The target is a cupin domain-containing protein from Actinomycetes: MNIEPTISTVKNPPEQFAGDVWVDPIAAPHEADQRMTAALVRFAPGARTAWHSHARGQYLRVTAGVARFGDRDGTIIEVHPGQTLYTPPGQDHWHAAAPGCFMEHIALLESADDPADTTTWKEHITDDEYEGRRP

The starting design is a 64-residue minibinder: MKKVSEAELMKAYFLYVMEGSKAAEEEFVDAFEIYASDPENRNIELTRAQREAFERALKRVEAR

Folding the sequences together gives this model.
């Protein structure tokens, strides 16, 4: 058993995130048959992801602040510290800090057999989608 | 005389596994090749998951 190497915080790429989002790696697979992957993700107020899905689903444990998660049906779920959201395989969704709030969550997911298939990124969300407003 | 540390390789690997983007794939392949070819790293074992991910990614990068 070993302490994992310290990996520096990663600033989000703008292709996949709007606003400031930082990722602290927690775990990635060591063995060829392992798929467990985890990160701590921190969102500044107003920050959000693009639409995306995960081939093997994802658990999102909120650890601080107030989270907002949305899906293609227009459902928005507010999640608080100590609560966990599950997104099933293939479900398009987005993550955000709620308006005026920061947010942190742990992301827990299995990578796909080929890492290139783990996450499918799509378009940025609109302000109306983030706010829950219909055109 | 490029150098890649173990921590830099782990970061590139982590980003590839989480993002899966073409850019992250290319950065991971580059980091892995520099790290693995460095004589100072000859006696450091790479994880089986990193080696497997590299082999799959390299096939795509070389086909481009």
């Amino acid at each position: 058993m070993n302490i994992e190497p310290t990996i520096s915080t990663v600033k989000n790429p703008p292709e996949q995130f709007a606003g400031d989002v930082w990722v602290d790696p927690i775990a990635a697979p060591h063995e060829a048959d392992q798929r467990m992957t985890a990160a701590l993700v921190r969102f500044a107020p107003g920050a959000r992801t693009a639409w995306h899905s995960h081939a093997r689903g994802q658990y999102l444990r909120v650890t601080a602040g107030v989270a907002r998660f949305g899906d293609r049906d227009g459902t928005i779920i507010e999640v608080h510290p100590g609560q966990t959201l599950y997104t099933p395989p293939g479900q398009d969704h987005w993550h955000a800090a709620a308006p005026g709030c920061f947010m942190e969550h742990i992301a827990l997911l299995e990578s796909a057999d080929d890492p290139a298939d783990t996450t499918t990124w799509k378009e940025h969300i609109t302000d109306d989608e983030y706010e829950g407003r219909r055109p | 005389m490029k150098k890649v540390s173990e921590a830099e390789l782990m970061k590139a690997y982590f980003l590839y596994v989480m993002e899966g983007s073409k850019a992250a794939e290319e950065e991971f392949v580059d980091a892995f090749e520099i790290y693995a070819s460095d004589p100072e790293n000859r006696n450091i074992e790479l994880t089986r998951a990193q080696r497997e991910a590299f082999e799959r990614a390299l096939k795509r990068v070389e086909a481009r």

Binder helix 1 lies across a largely nonpolar surface that includes target V23, P25, T37 and A39 on strands, I7 and V10 in a loop, and P115 and A116 on a helix. Binder helix 3 meets a more polar rim, around target H30, E31 and D114. All structures and binding outcomes here are computed, not measured. Each design changes the running best, which is initially the starting binder.

The first design makes A49P in helix 3, where alanine touches target P29, H30 and E31 and shares a backbone hydrogen bond with H30. It is probably indistinguishable from the running best in predicted affinity. Proline keeps the packing but, lacking an amide hydrogen, loses the bond, which therefore seems dispensable.

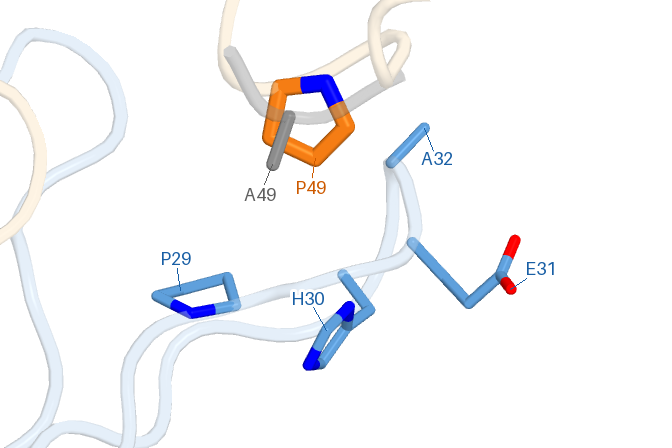
A49P beside target P29, H30 and E31, with the old side chain gray, the new one orange and target residues blue. The close-ups each come from a single predicted structure, whose polar contacts are dashed; the discussion ignores those that don't recur across predictions.

Next come Y16F and E19D. Binder Y16 rests against target P115 and A116, while E19 grazes target P13, Q16, T119 and W121. After these changes, the binder is predicted to bind as before. F16 keeps both contacts, suggesting that the hydroxyl matters little, and D19 hydrogen-bonds to target Q16 and W121 without evident net benefit.

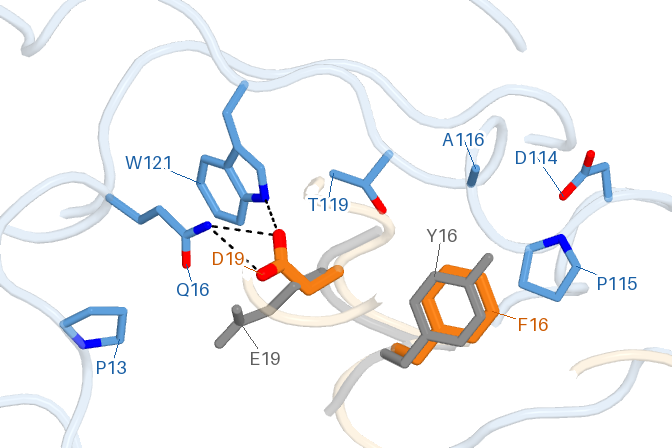
E19D and Y16F near target Q16, W121, P115 and A116.

V17R replaces a valine lying against target T37 and P115, and E25N alters a helix 2 residue that skims target A116. Compared with the running best, this binder shows a large loss of predicted affinity. It cannot be placed reliably, perhaps because a long, charged arginine fits poorly in valine's space, though E25N may contribute.

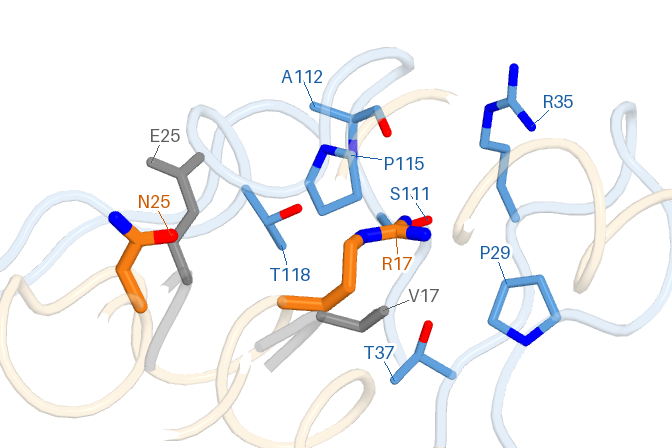
V17R and E25N laid onto the earlier pose, near target R35, T37 and P115.

G20Y changes a loop glycine that brushes target P115 and A116. The prediction is for far looser binding than the running best. No dependable binding mode emerges. The turn after helix 1 may need glycine's small size or unusual backbone freedom.

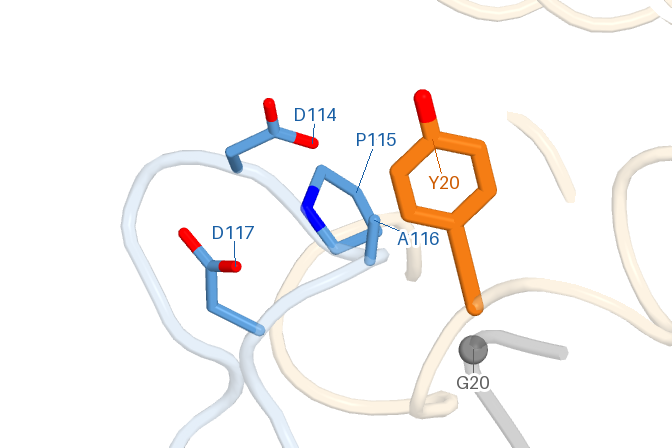
G20Y laid onto the earlier pose, near target P115 and A116.

L15R, Y16P and E19G alter the leucine on target V10, the tyrosine on target P115 and A116, and the lightly engaged glutamate. After these changes, the binder is expected to bind much more loosely. Its position becomes uncertain. Proline and glycine both tend to destabilize helices, so helix 1 itself may suffer.

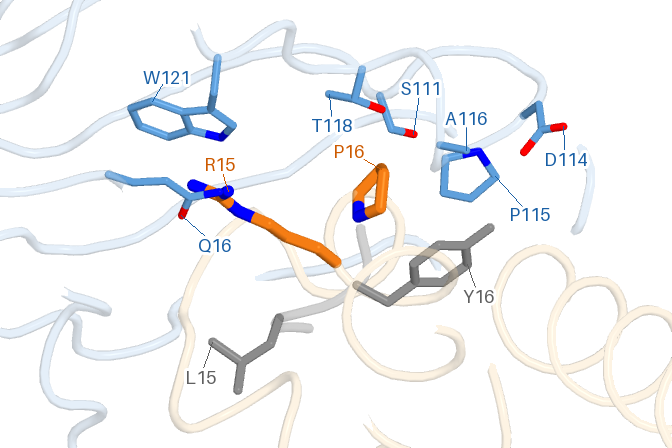
Y16P and L15R laid onto the earlier pose, near target Q16, P115 and W121.

F14W enlarges the ring covering target V23, P25, A38 and A39, alongside Y16Q by target P115 and A49M by target H30. Against the running best, computed affinity drops sharply. There is no trustworthy arrangement to inspect, but crowding at position 14 and loss of the ring at 16 are both plausible causes.

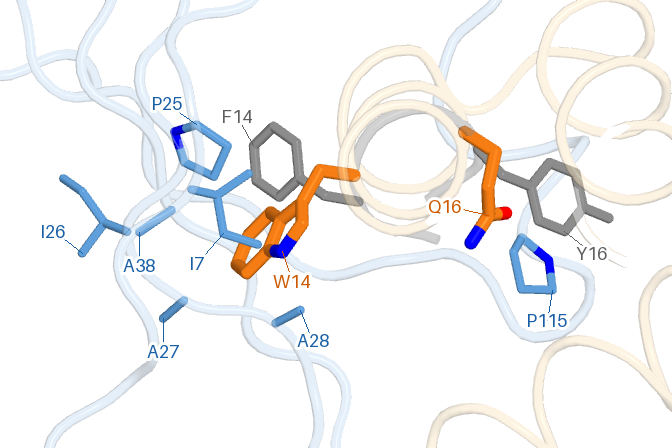
F14W and Y16Q near target P25, A38 and P115.

K11V replaces a lysine that touches target I7 and V10 and hydrogen-bonds to target S8, while A49H replaces the alanine beside target H30. This design is predicted to be looser than the running best. Its placement is unresolved. Valine's inability to make the side-chain bond may matter, as may histidine's bulk.

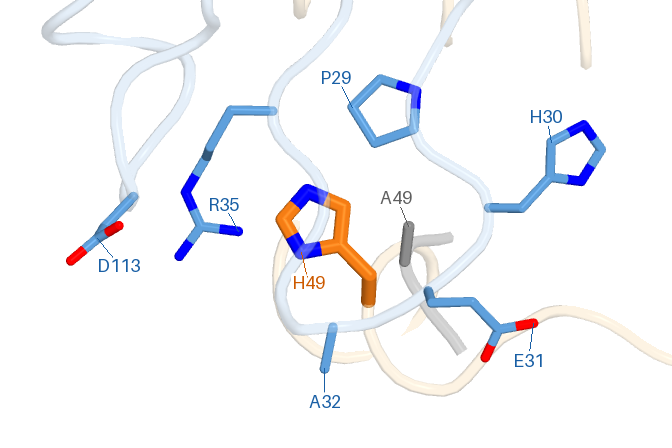
A49H near target P29, H30 and E31.

G20N revisits the loop glycine near target P115, and E52D shortens a glutamate that just reaches target A32 and R35. After both, modelled binding is far weaker. No clear pose is found, again consistent with a need for glycine, although G20N is not tested alone.

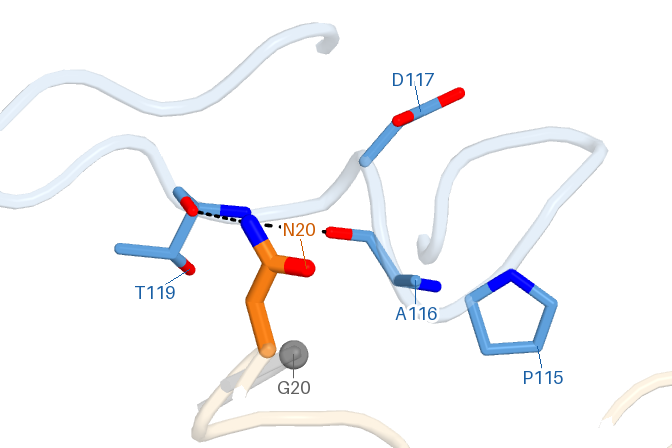
G20N near target P115, A116 and D117.

Y13H changes a tyrosine that lies on target A28 and P29 and bonds to the latter's backbone. R60E reverses the charge paired with target D114. Relative to the running best, predicted affinity is about unchanged. H13 makes only slight contact and E60 faces a like charge, but binder E52 gains a salt bridge to target R35, which may compensate.

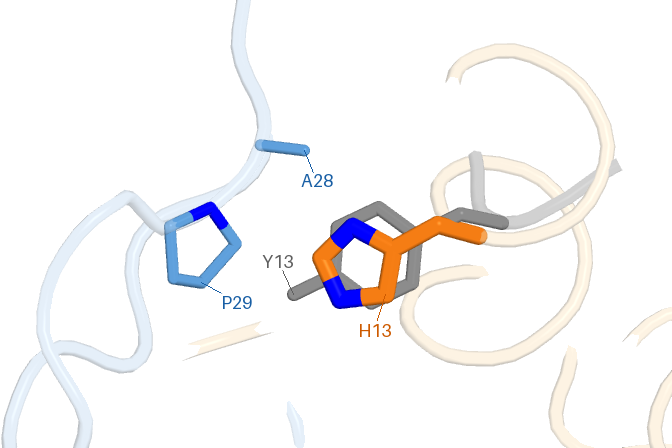
Y13H beside target A28 and P29.

F14S, G20L and R48A change the ring over target V23 and P25, the loop glycine, and an arginine paired with target E31. The result is far looser predicted binding, with no settled pose. Lost packing, a strained turn or the missing salt bridge could each be responsible. The starting binder remains the running best.

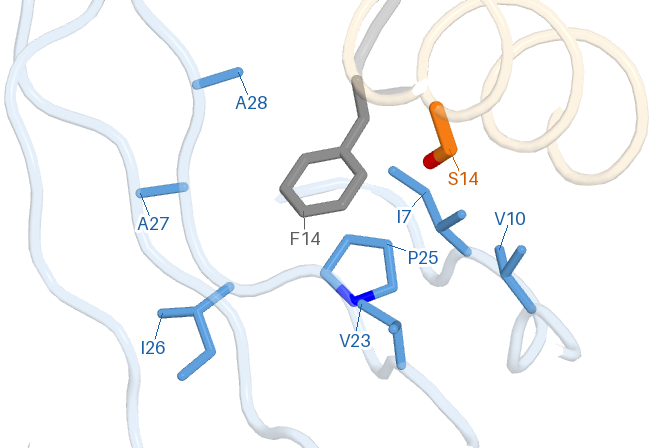
F14S laid onto the earlier pose, near target V23, P25 and A27.

M10Q, F14I and E19Q span helix 1, replacing the methionine on target I7, the ring on the target's strands and the glutamate grazing target Q16. After these changes, the binder is predicted to bind far more tightly, and it becomes the running best. Q10 meets target A28, and I14 contacts target P25, A27, A28 and T37. Q19 touches target P13 and makes a backbone hydrogen bond to target Q16, while binder Y13 switches its bond from target P29 to S111. A smaller but still nonpolar residue 14 may let the helix seat differently, though no single change can be credited.

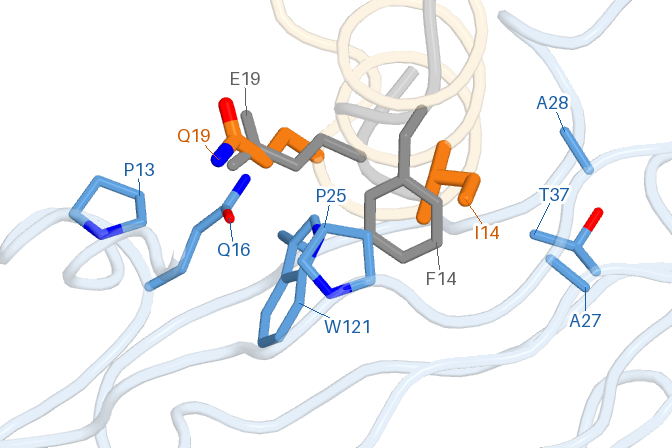
F14I and E19Q near target P25, A27, T37, P13 and Q16.

On this new background, F54Y adds a hydroxyl to a helix 3 residue with no lasting target contact. Compared with the running best, the binder loses predicted affinity. Y54 also stays off the target, yet binder Q10 shifts from target A28 to I7, and binder Y13 loses its bond to target S111. The effect may travel through the binder's own packing.

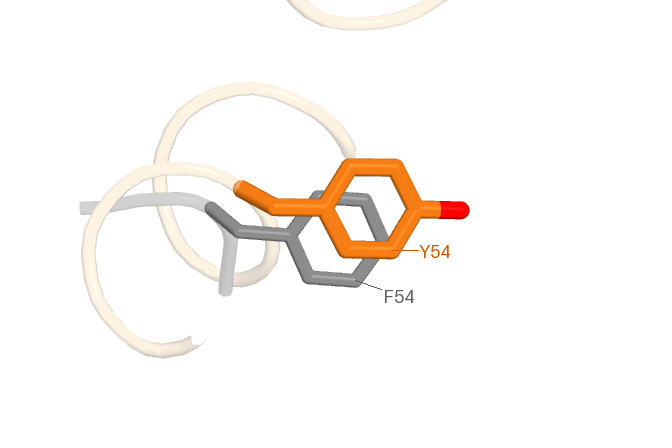
F54Y, with no target residue close enough to draw.

Y16W enlarges the ring resting on target P115 and A116. This design is predicted to be tighter than the running best and replaces it. W16 keeps the same partners, and its broader ring probably covers their nonpolar surface better. In helix 3, binder A49 gains contact with target E31, while binder E52 loses a salt bridge to target R35.

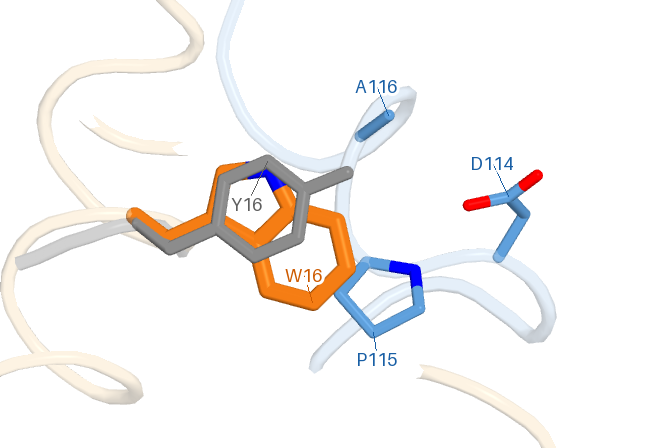
Y16W beside target D114, P115 and A116.

E6M and A7G change two residues touching target P5, and E25R changes the one skimming target A116. After these changes, the binder is expected to bind far more loosely. M6 and G7 hardly reach target P5, and R25 has no consistent partner. Glycine may both remove packing and loosen the start of helix 1, though its share is unknown.

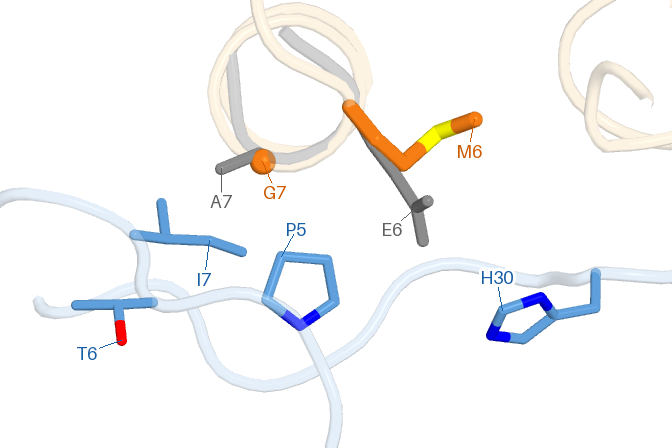
A7G and E6M near target P5, T6 and I7.

E6D and A7W alter the same pair on target P5, while R60H replaces the arginine bridging to target D114. Relative to the running best, computed affinity falls steeply. D6 disengages, W7 still touches target P5, and H60 trades the salt bridge for packing on target D113 and D114 and a bond to the D113 backbone. These contacts do not clearly explain so large a loss.

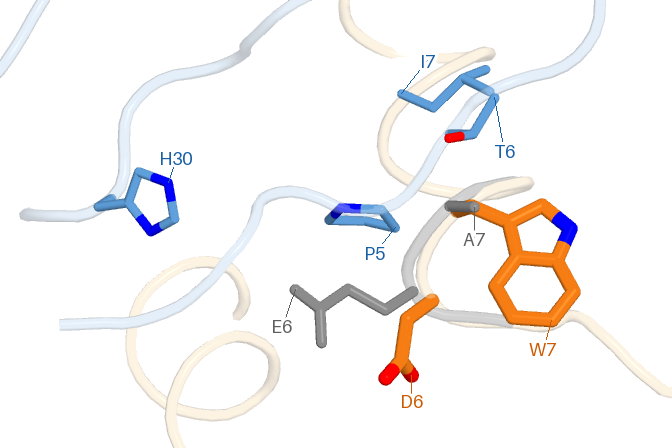
A7W and E6D near target P5, T6 and I7.

E52K changes a residue now without a steady target partner, and A53D changes an alanine against target P115. The pair gives tighter predicted binding than the running best and is carried forward. D53 keeps its contact and forms a salt bridge with target R35, while K52 only grazes target D113. Binder Q10 also gains hydrogen bonds to the backbone of target A28 and P29. Better charge matching is a likely reason, but the two changes are not separated.

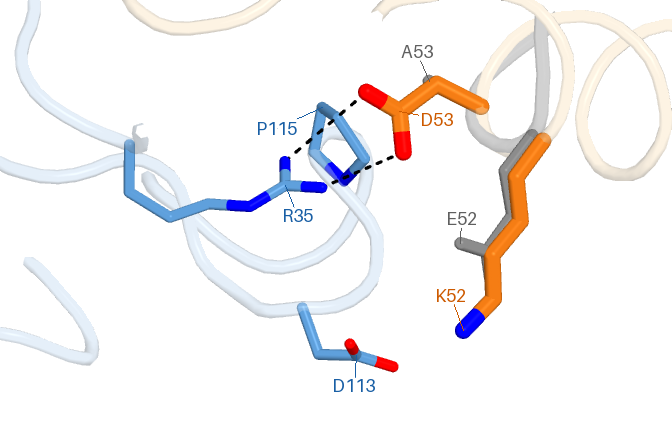
A53D and E52K near target R35, D113 and P115.

E25M and Q50T change residues that brush target A116 and P29, respectively. R56Y replaces an arginine that touches target D114 and holds target D113 by a salt bridge and a hydrogen bond. After all three, modelled binding is much weaker. M25 and T50 make no steady contact, Y56 merely rests against the two aspartates, and binder Q10 loses its bonds to the target backbone. Removing a positive charge from this acidic patch plausibly contributes.

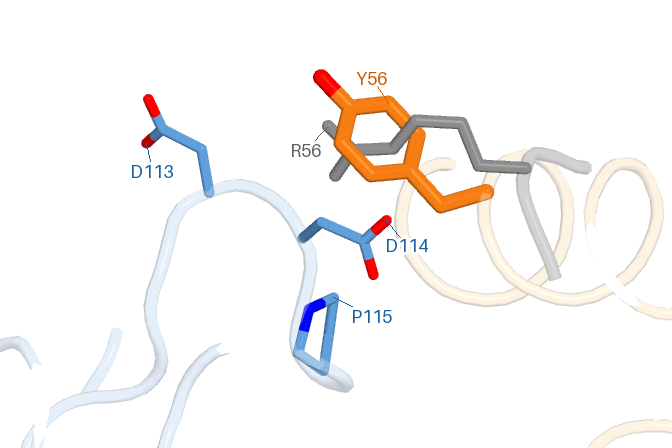
R56Y near target D113, D114 and P115.

The best design overall carries M10Q, F14I, Y16W, E19Q, E52K and A53D, has a confidently modelled interface, and is predicted to bind far more tightly than the start: MKKVSEAELQKAYILWVMQGSKAAEEEFVDAFEIYASDPENRNIELTRAQRKDFERALKRVEAR

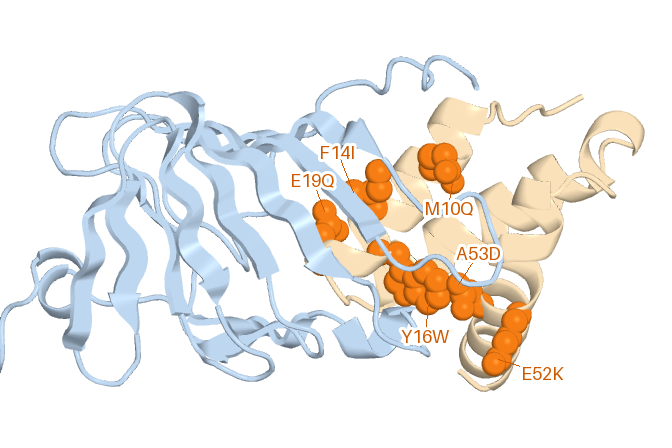
The final complex, with the target pale blue, the binder pale orange and side chains that differ from the start as orange spheres.

The predictions favor an intact helix 1 that presents nonpolar I14, V17 and M18 to the target's strands, with K11 and L15 against target V10 and Y13 reaching target S111. Position 16 prefers a broad aromatic ring over target P115 and A116, and tryptophan there is the only gain traced to a single change. Glutamines at 10 and 19 are favored as a set with I14. On helix 3, the preferred design matches charges, with binder D53, introduced alongside K52, facing target R35 and binder R56 facing target D113. Binder R60 pairs with target D114, although that bridge appears dispensable in one early design.

The predictions argue against replacing binder G20 or adding a hydroxyl to F54, even though neither makes much contact with the target. Less certainly, because the evidence comes from combined changes, they disfavor proline or glycine within helix 1, tryptophan or serine at 14, arginine at 17, tyrosine at 56, and disturbing binder E6 and A7 beside target P5.